# Designing a minibinder for the Novosphingobium C-deglycosylation enzyme beta subunit

Target sequence: MLEKHMVVTRHFNNVYDDGVATGFRLGVRIPYYRGVWLAVISRFELTVDGDAFAPDTLRVAYKGEEYSMEELAVAETVHWDFGDVLTLIAPKAGGLDPGLHRVELALTLLPAFTTIVGRTERALTLVQ

Starting binder sequence: QDHESLELTFPAPPTEAQKKEIVPIVLHHKREVGSLSRDSVREMLKNLKDKEFVEYVIDVVEKQ

Predicted starting complex, target first:
Amino acid sequence: MLEKHMVVTRHFNNVYDDGVATGFRLGVRIPYYRGVWLAVISRFELTVDGDAFAPDTLRVAYKGEEYSMEELAVAETVHWDFGDVLTLIAPKAGGLDPGLHRVELALTLLPAFTTIVGRTERALTLVQ
Amino acid sequence: QDHESLELTFPAPPTEAQKKEIVPIVLHHKREVGSLSRDSVREMLKNLKDKEFVEYVIDVVEKQ
């Protein structure tokens, strides 16, 4: 069955540096009828199990590059293609425990004439 | 429980050309969530002043 949510199930994992979990990632599909340039992304607001992450600490990985929110805001030549999964990365020492987590995400997009806020709340399973 | 919603805000009243882009945004969201009530569309577009156009969008989306 095709994934229909803004936050996808397959890309929810811890991230590691030299064998130590430094945070976690999740996959995001654009909640819009077409792709946008990365600079159209205004912000992400992430909460996991009631713990809100400071937006400026989030990072994006897409098409082989990794962006801070400041770098994302000026990424005017990289296109988030419709249907593509973009990776959102959150810092968390030790990562998340394996098992079920409640993930809440709000994404704000600024296409030319409107501000779009997509919100999702999902129970997602973290394997490792 | 899983939940997904979309809200549109307009810094200026949209032009007639821009209004044409609102329909596909709402239709795509309906396809993603499976069903979308008339009240959900009104909530999604609650900040749009042209309420006759909101009702037009609802009618078009309901037929899809």

All structures and outcomes here are model predictions, and none has been checked by experiment.

## P24M/H28F

In the binder's first helix, Pro24 rests on target Tyr33, while His28 hydrogen-bonds to the target's Tyr32 backbone and contacts its Tyr32, Tyr33 and Phe82. In which direction does P24M/H28F push binding?

Prediction: Downward, so the starting binder remains the parent sequence. Met24 still meets target Tyr33 and Phe28 adds target Pro31, but phenylalanine cannot make the hydrogen bond, which may outweigh the extra packing.

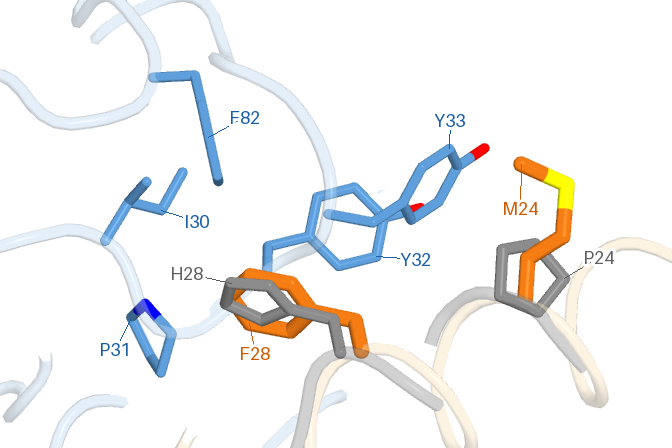
P24M/H28F near target Tyr32, Tyr33 and Phe82, with old side chains gray, new ones orange and target residues blue. Throughout, dashed lines are the polar contacts of just the one model drawn; the description keeps to bonds found in a majority of the models.

## S5V/L8Q/P11M

Ser5, in the binder's strand, pairs backbones with target Arg119; Leu8 and loop residue Pro11 only graze the region around target Thr114. Does S5V/L8Q/P11M favour or disfavour complex formation?

Prediction: Strongly disfavoured. No reliable pose emerges. Polar glutamine may suit Leu8's place poorly, though the edits cannot be separated.

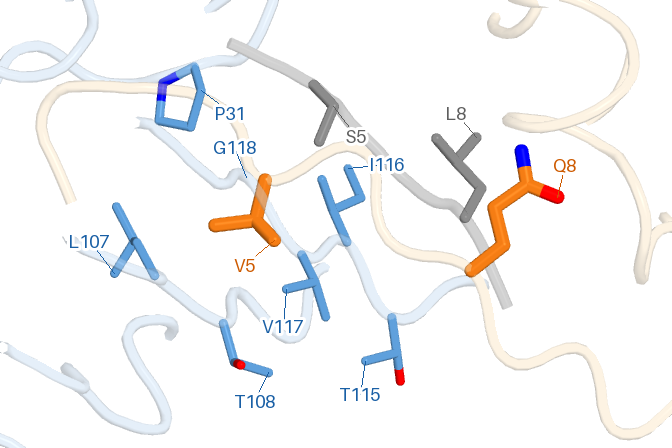
S5V/L8Q overlaid on the parent pose near target Thr115, Ile116 and Val117.

## Q1K/E21M/H28I

Gln1 brushes target Arg102 and Glu121. Helical Glu21 hydrogen-bonds to target Tyr33 and lies against target Phe113, while His28 holds the target's Tyr32 backbone. Is Q1K/E21M/H28I an upgrade?

Prediction: No, a large downgrade. The binder's placement becomes uncertain, perhaps because two hydrogen-bonding side chains turn nonpolar.

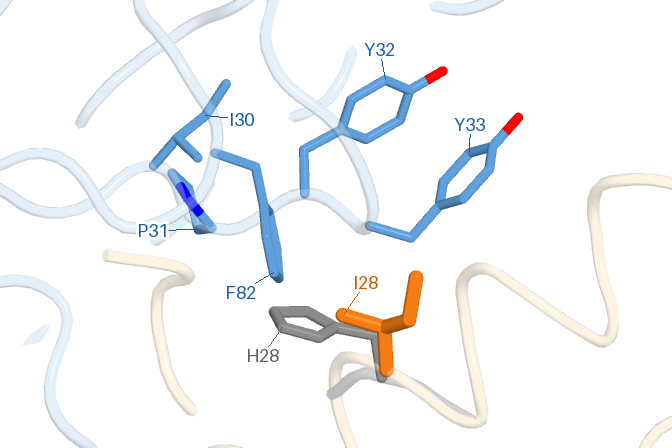
H28I overlaid on the parent pose beside target Tyr32, Tyr33 and Phe82.

## D2H/E21R

Asp2, near the binder's tip, forms a salt bridge with target Arg122; Glu21 bonds to target Tyr33. Where does D2H/E21R stand relative to the parent sequence?

Prediction: Far behind. No dependable complex appears, plausibly because both carboxylates are gone.

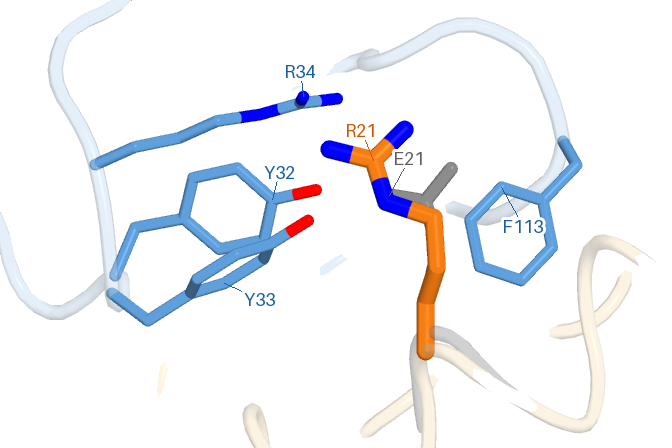
E21R overlaid on the parent pose near target Tyr33, Arg34 and Phe113.

## E4D/A12G/E32L

Strand residue Glu4 hydrogen-bonds to target His5 and Met6, and loop residue Ala12 has no lasting contact. Helical Glu32 touches target Lys4 and forms a salt bridge with target Arg29. True or false: E4D/A12G/E32L binds about as well as the parent sequence?

Prediction: False; it binds much worse. The shorter Asp4 switches to target Thr120 and Arg122, and Leu32 keeps only target Lys4. Binder Phe10 and Glu21 lose target Phe113, suggesting that the disturbance spreads.

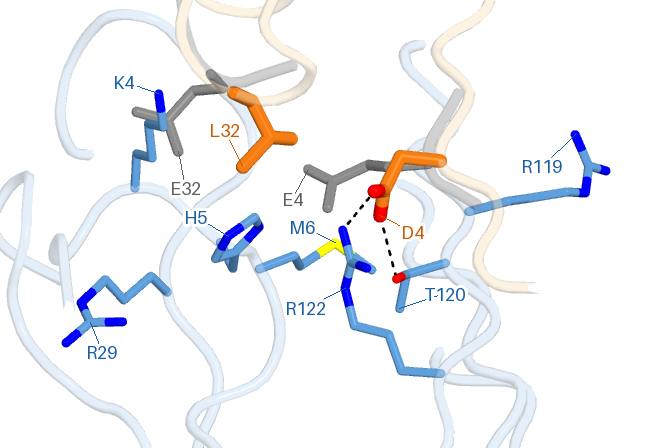
E4D/E32L among target Lys4, His5, Arg29, Thr120 and Arg122.

## P24Q

Helical Pro24 sits against target Tyr33. Which way does P24Q move binding?

Prediction: Downward. Gln24 keeps that contact, and binder Glu21 even gains a hydrogen bond to target Tyr32, so the contacts do not explain the decline.

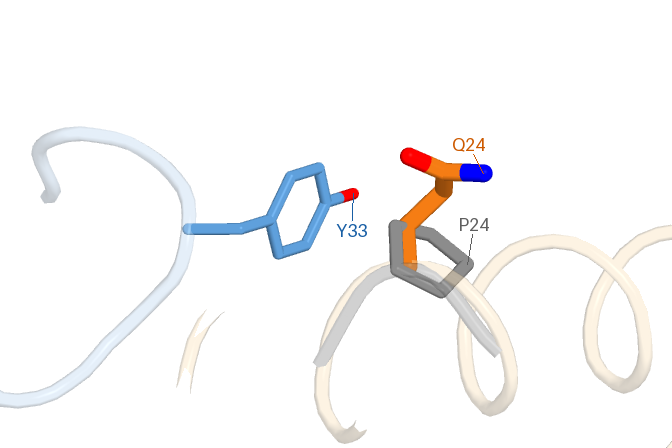
P24Q beside target Tyr33.

## I22L/I25Q

On the binder's helix, Ile22 meets target Phe113, and Ile25 meets target Tyr32 and Tyr33. Is complex formation favoured by I22L/I25Q?

Prediction: It is heavily disfavoured. No pose is trustworthy. A polar amide probably fits these aromatic rings less well than isoleucine, although Leu22 may contribute.

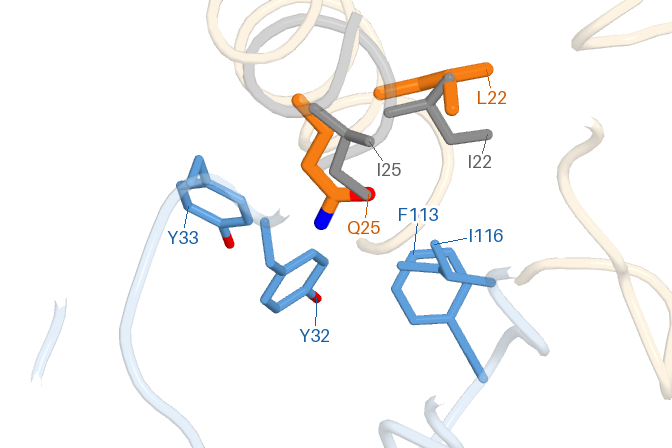
I22L/I25Q overlaid on the parent pose near target Tyr32, Tyr33 and Phe113.

## E4R/E32R

Glu4 bonds to target His5 and Met6, and Glu32 pairs with target Arg29. Does E4R/E32R count as an upgrade?

Prediction: No, a severe downgrade. The binder finds no settled position; the target's nearby lysine and arginines may repel the new positive charges.

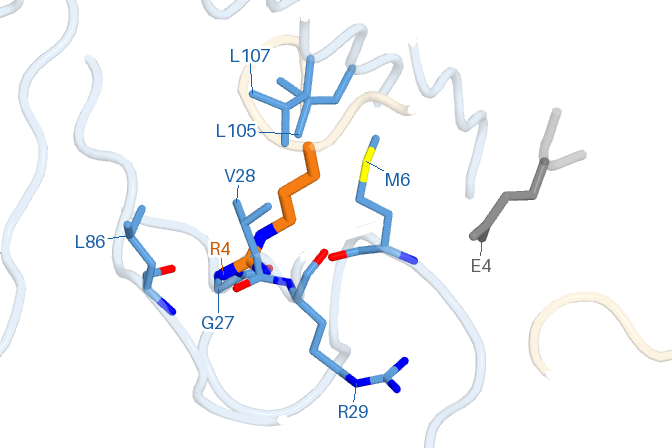
E4R overlaid on the parent pose near target Met6 and Arg29.

## L8A

Strand residue Leu8 makes only glancing contact with target Thr114, Thr115 and Ile116. Where does L8A stand against the parent sequence?

Prediction: Far behind. The binder adopts a different pose, with Ala8 on target Phe113. Leucine's bulk may support the binder's fold or hold its strand in place.

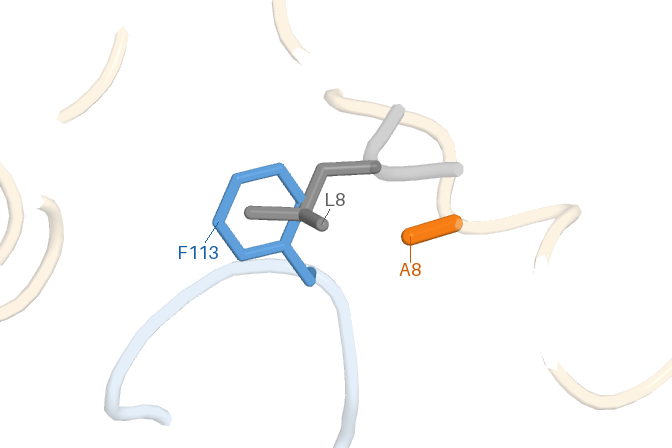
L8A beside target Phe113, with the old binder overlaid on the new pose.

## E4K/L6K/E32I

Strand residue Leu6 nestles against target Pro31 and Ile116, while Glu4 and Glu32 engage target His5 and Arg29, respectively. True or false: E4K/L6K/E32I leaves binding about equal?

Prediction: False; it binds far worse. No credible pose results. Placing charged lysine on a nonpolar patch is one likely cost.

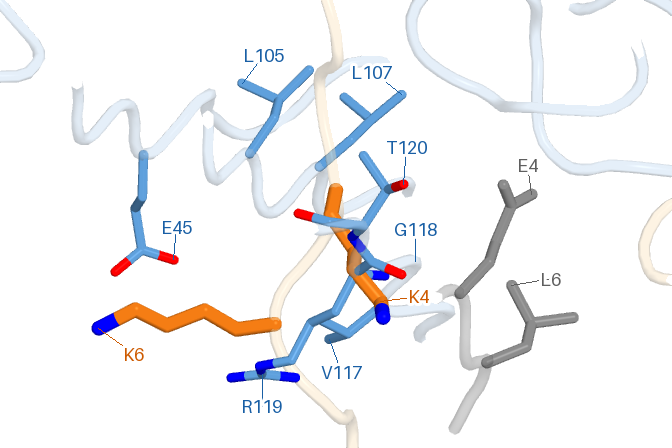
E4K/L6K overlaid on the parent pose near target Val117, Arg119 and Thr120.

## P14Q/E32Q

Loop residue Pro14 skims target Phe113, and Glu32 pairs with target Arg29. In which direction does P14Q/E32Q push binding?

Prediction: Sharply downward. The pose becomes unreliable. Losing proline may loosen the loop, and neutral Gln32 would give up the salt bridge without adding a hydrophobic side chain.

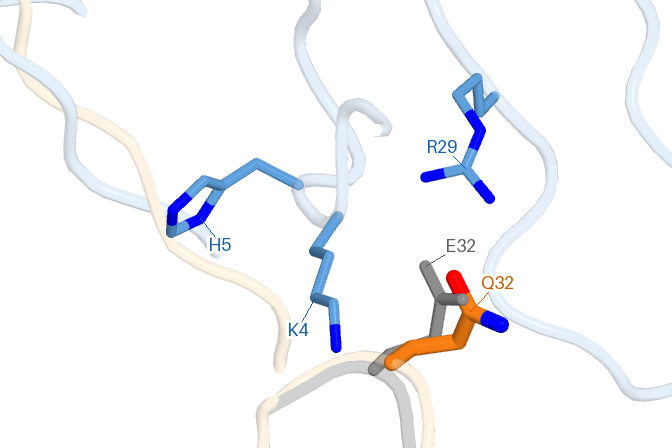
E32Q overlaid on the parent pose near target Lys4, His5 and Arg29.

## H28N/H29F

His28 bonds to the target's Tyr32 backbone, while its helical neighbour His29 has no steady partner on the target. Is complex formation favoured or disfavoured by H28N/H29F?

Prediction: Favoured, and this variant becomes the parent sequence. Asn28's amide preserves the hydrogen bond, and it still contacts target Tyr33 and Phe82. Phe29 makes no steady contact, so the source of the gain is unclear.

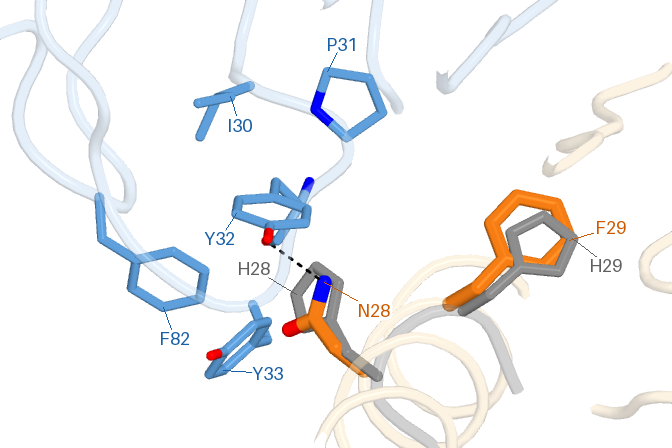
H28N/H29F near target Pro31, Tyr32, Tyr33 and Phe82.

## E4D/L8G/I22H

Glu4 bonds to target His5 and Met6, Leu8 now leans on target Ile116, and Ile22 meets target Phe113. Is E4D/L8G/I22H an upgrade?

Prediction: No, a major downgrade. No convincing pose remains. Flexible glycine may weaken the strand, while histidine makes a hydrophobic contact more polar.

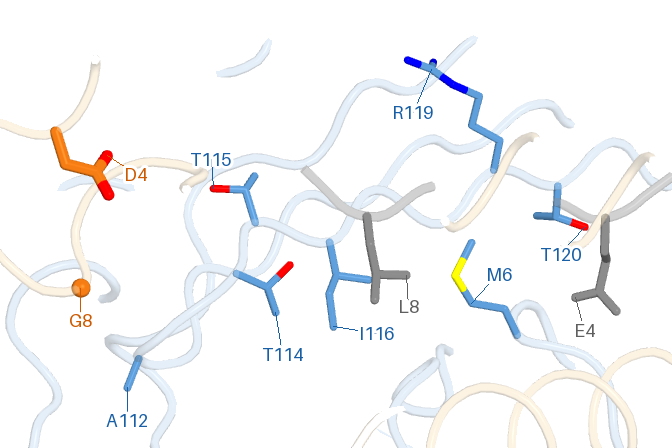
E4D/L8G overlaid on the parent pose near target Met6, Ile116 and Thr120.

## D2N/E7D/P11A

Asp2 pairs with target Arg122, strand residue Glu7 joins backbones with target Val117, and Pro11 grazes target Phe113. How does D2N/E7D/P11A stand relative to the parent sequence?

Prediction: Far behind. Asp7 keeps its pairing and Ala11 gains a backbone bond to target Phe113, but neutral Asn2 loses the salt bridge and binder Glu4 leaves target His5. This end of the strand seems less well anchored.

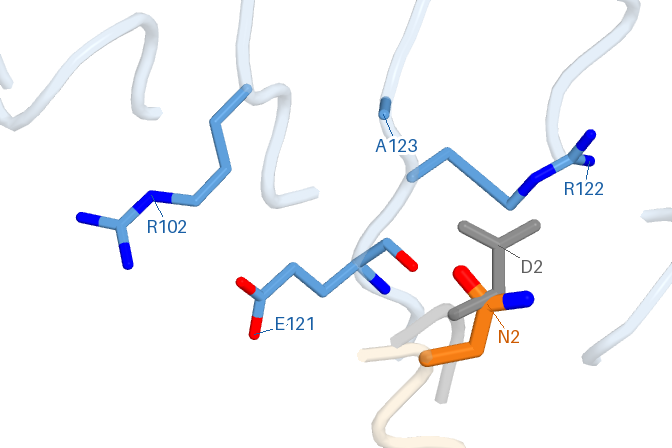
D2N near target Glu121, Arg122 and Ala123.

## I25Q

Helical Ile25 lies against target Tyr32 and Tyr33. True or false: I25Q binds about as well as the parent sequence?

Prediction: False; it binds much worse. Gln25 adds hydrogen bonds to the target's Pro31 and Tyr33 backbone, yet binder Phe10, Glu21 and Ile22 all lose target Phe113. Isoleucine apparently keeps this hydrophobic cluster seated.

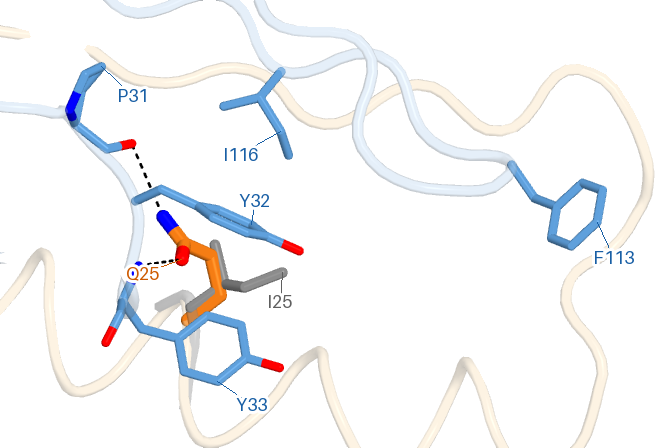
I25Q among target Pro31, Tyr32, Tyr33 and Phe113.

## E32L

Glu32 touches target Lys4 and pairs with target Arg29. Which way does E32L push binding?

Prediction: Upward, and the edit joins the parent sequence. Leu32 contacts target His5, Arg29 and Pro31 and forms a backbone bond with that histidine, while binder Phe29 reaches target Pro31. Closer packing seems to repay the lost salt bridge. The earlier E4D/A12G/E32L decline may reflect its other edits or the absence of H28N/H29F.

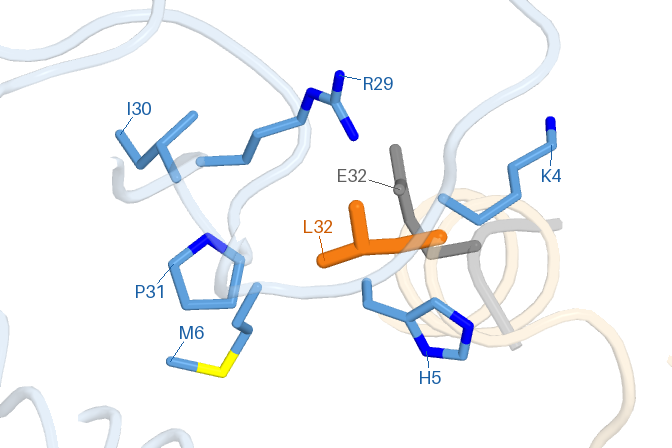
E32L beside target His5, Arg29 and Pro31.

## F29L/R31F

In the helix, Phe29 rests on target Pro31, and Arg31 just reaches target Lys4. Does F29L/R31F favour complex formation?

Prediction: It strongly disfavours it. The binder cannot be placed reliably. Leucine may cover the proline less well than an aromatic ring, though Phe31 could also be responsible.

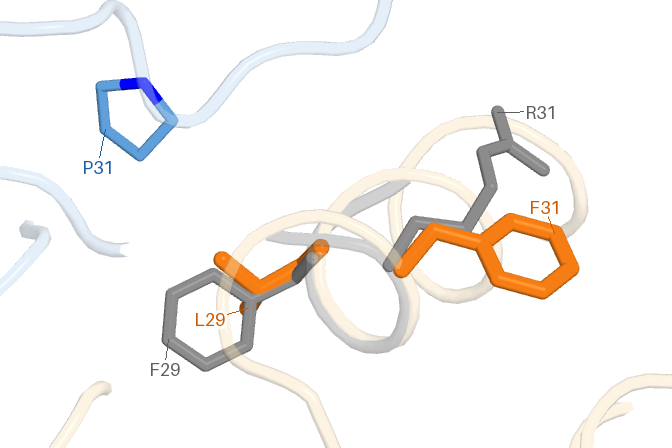
F29L/R31F overlaid on the parent pose beside target Pro31.

## P24Q/R31W/I58V

Pro24 contacts target Tyr33, Arg31 brushes target Lys4, and Ile58, in the third helix, has no steady target contact. Is P24Q/R31W/I58V an upgrade?

Prediction: Yes, and all three edits enter the parent sequence. Gln24 stays on target Tyr33, while Trp31 lies against target Lys4 and hydrogen-bonds to it through the binder's backbone. Replacing a like charge with a broad ring may help, particularly as P24Q alone fared worse earlier, but no variant isolates R31W.

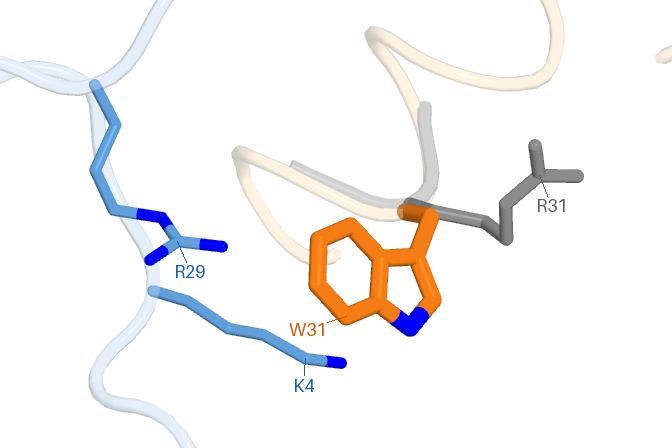
R31W near target Lys4 and Arg29.

## A12S/L32E

Ala12 has no steady target contact, while Leu32 fits against target His5, Arg29 and Pro31. Where does A12S/L32E stand relative to the parent sequence?

Prediction: Behind, so the parent sequence stays. Ser12 gains no contact, Glu32 touches only target Lys4 without regaining its salt bridge, and binder Phe29 loses target Pro31. This fits a preference for leucine at 32.

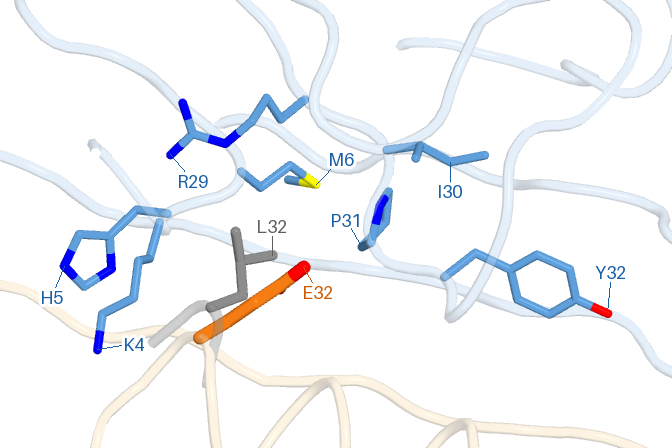
L32E near target Lys4, His5, Arg29 and Pro31.

## What this target wants from a binder

The best design carries P24Q/H28N/H29F/R31W/E32L/I58V and is predicted to bind far better than the starting binder.

Final sequence: QDHESLELTFPAPPTEAQKKEIVQIVLNFKWLVGSLSRDSVREMLKNLKDKEFVEYVVDVVEKQ

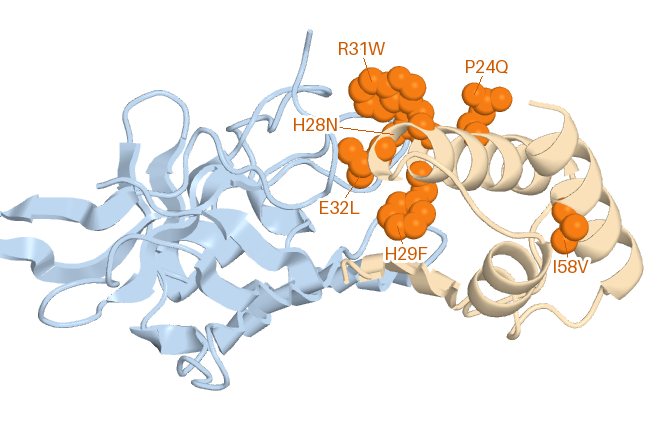
The final complex, with the target pale blue, the binder pale orange and the changed side chains as orange spheres.

The predictions favour a binder strand that pairs backbones through positions 3, 5, 7 and 9 with target Glu121, Arg119, Val117 and Thr115. They favour acidic Asp2 for target Arg122, Glu4 with the reach to meet target His5 and Met6, and bulky nonpolar Leu6 and Leu8.

Around target Tyr32, Tyr33 and Phe113, the preferred binder has hydrophobic Phe10, Ile22 and Ile25, supported by Gln18 and hydrogen-bonding Glu21 and Asn28. Further along the helix, large hydrophobic Phe29, Trp31 and Leu32 cover target Pro31, Lys4, His5 and Arg29.

The clearest things to avoid, according to the predictions, are shrinking Leu8 and making Ile25 polar. Evidence from combined edits also argues against losing the acid at 2, shortening Glu4, or placing positive charge at 4, 6 or 21. Extra hydrogen bonds appear to be a poor trade when they disturb the packing around target Phe113.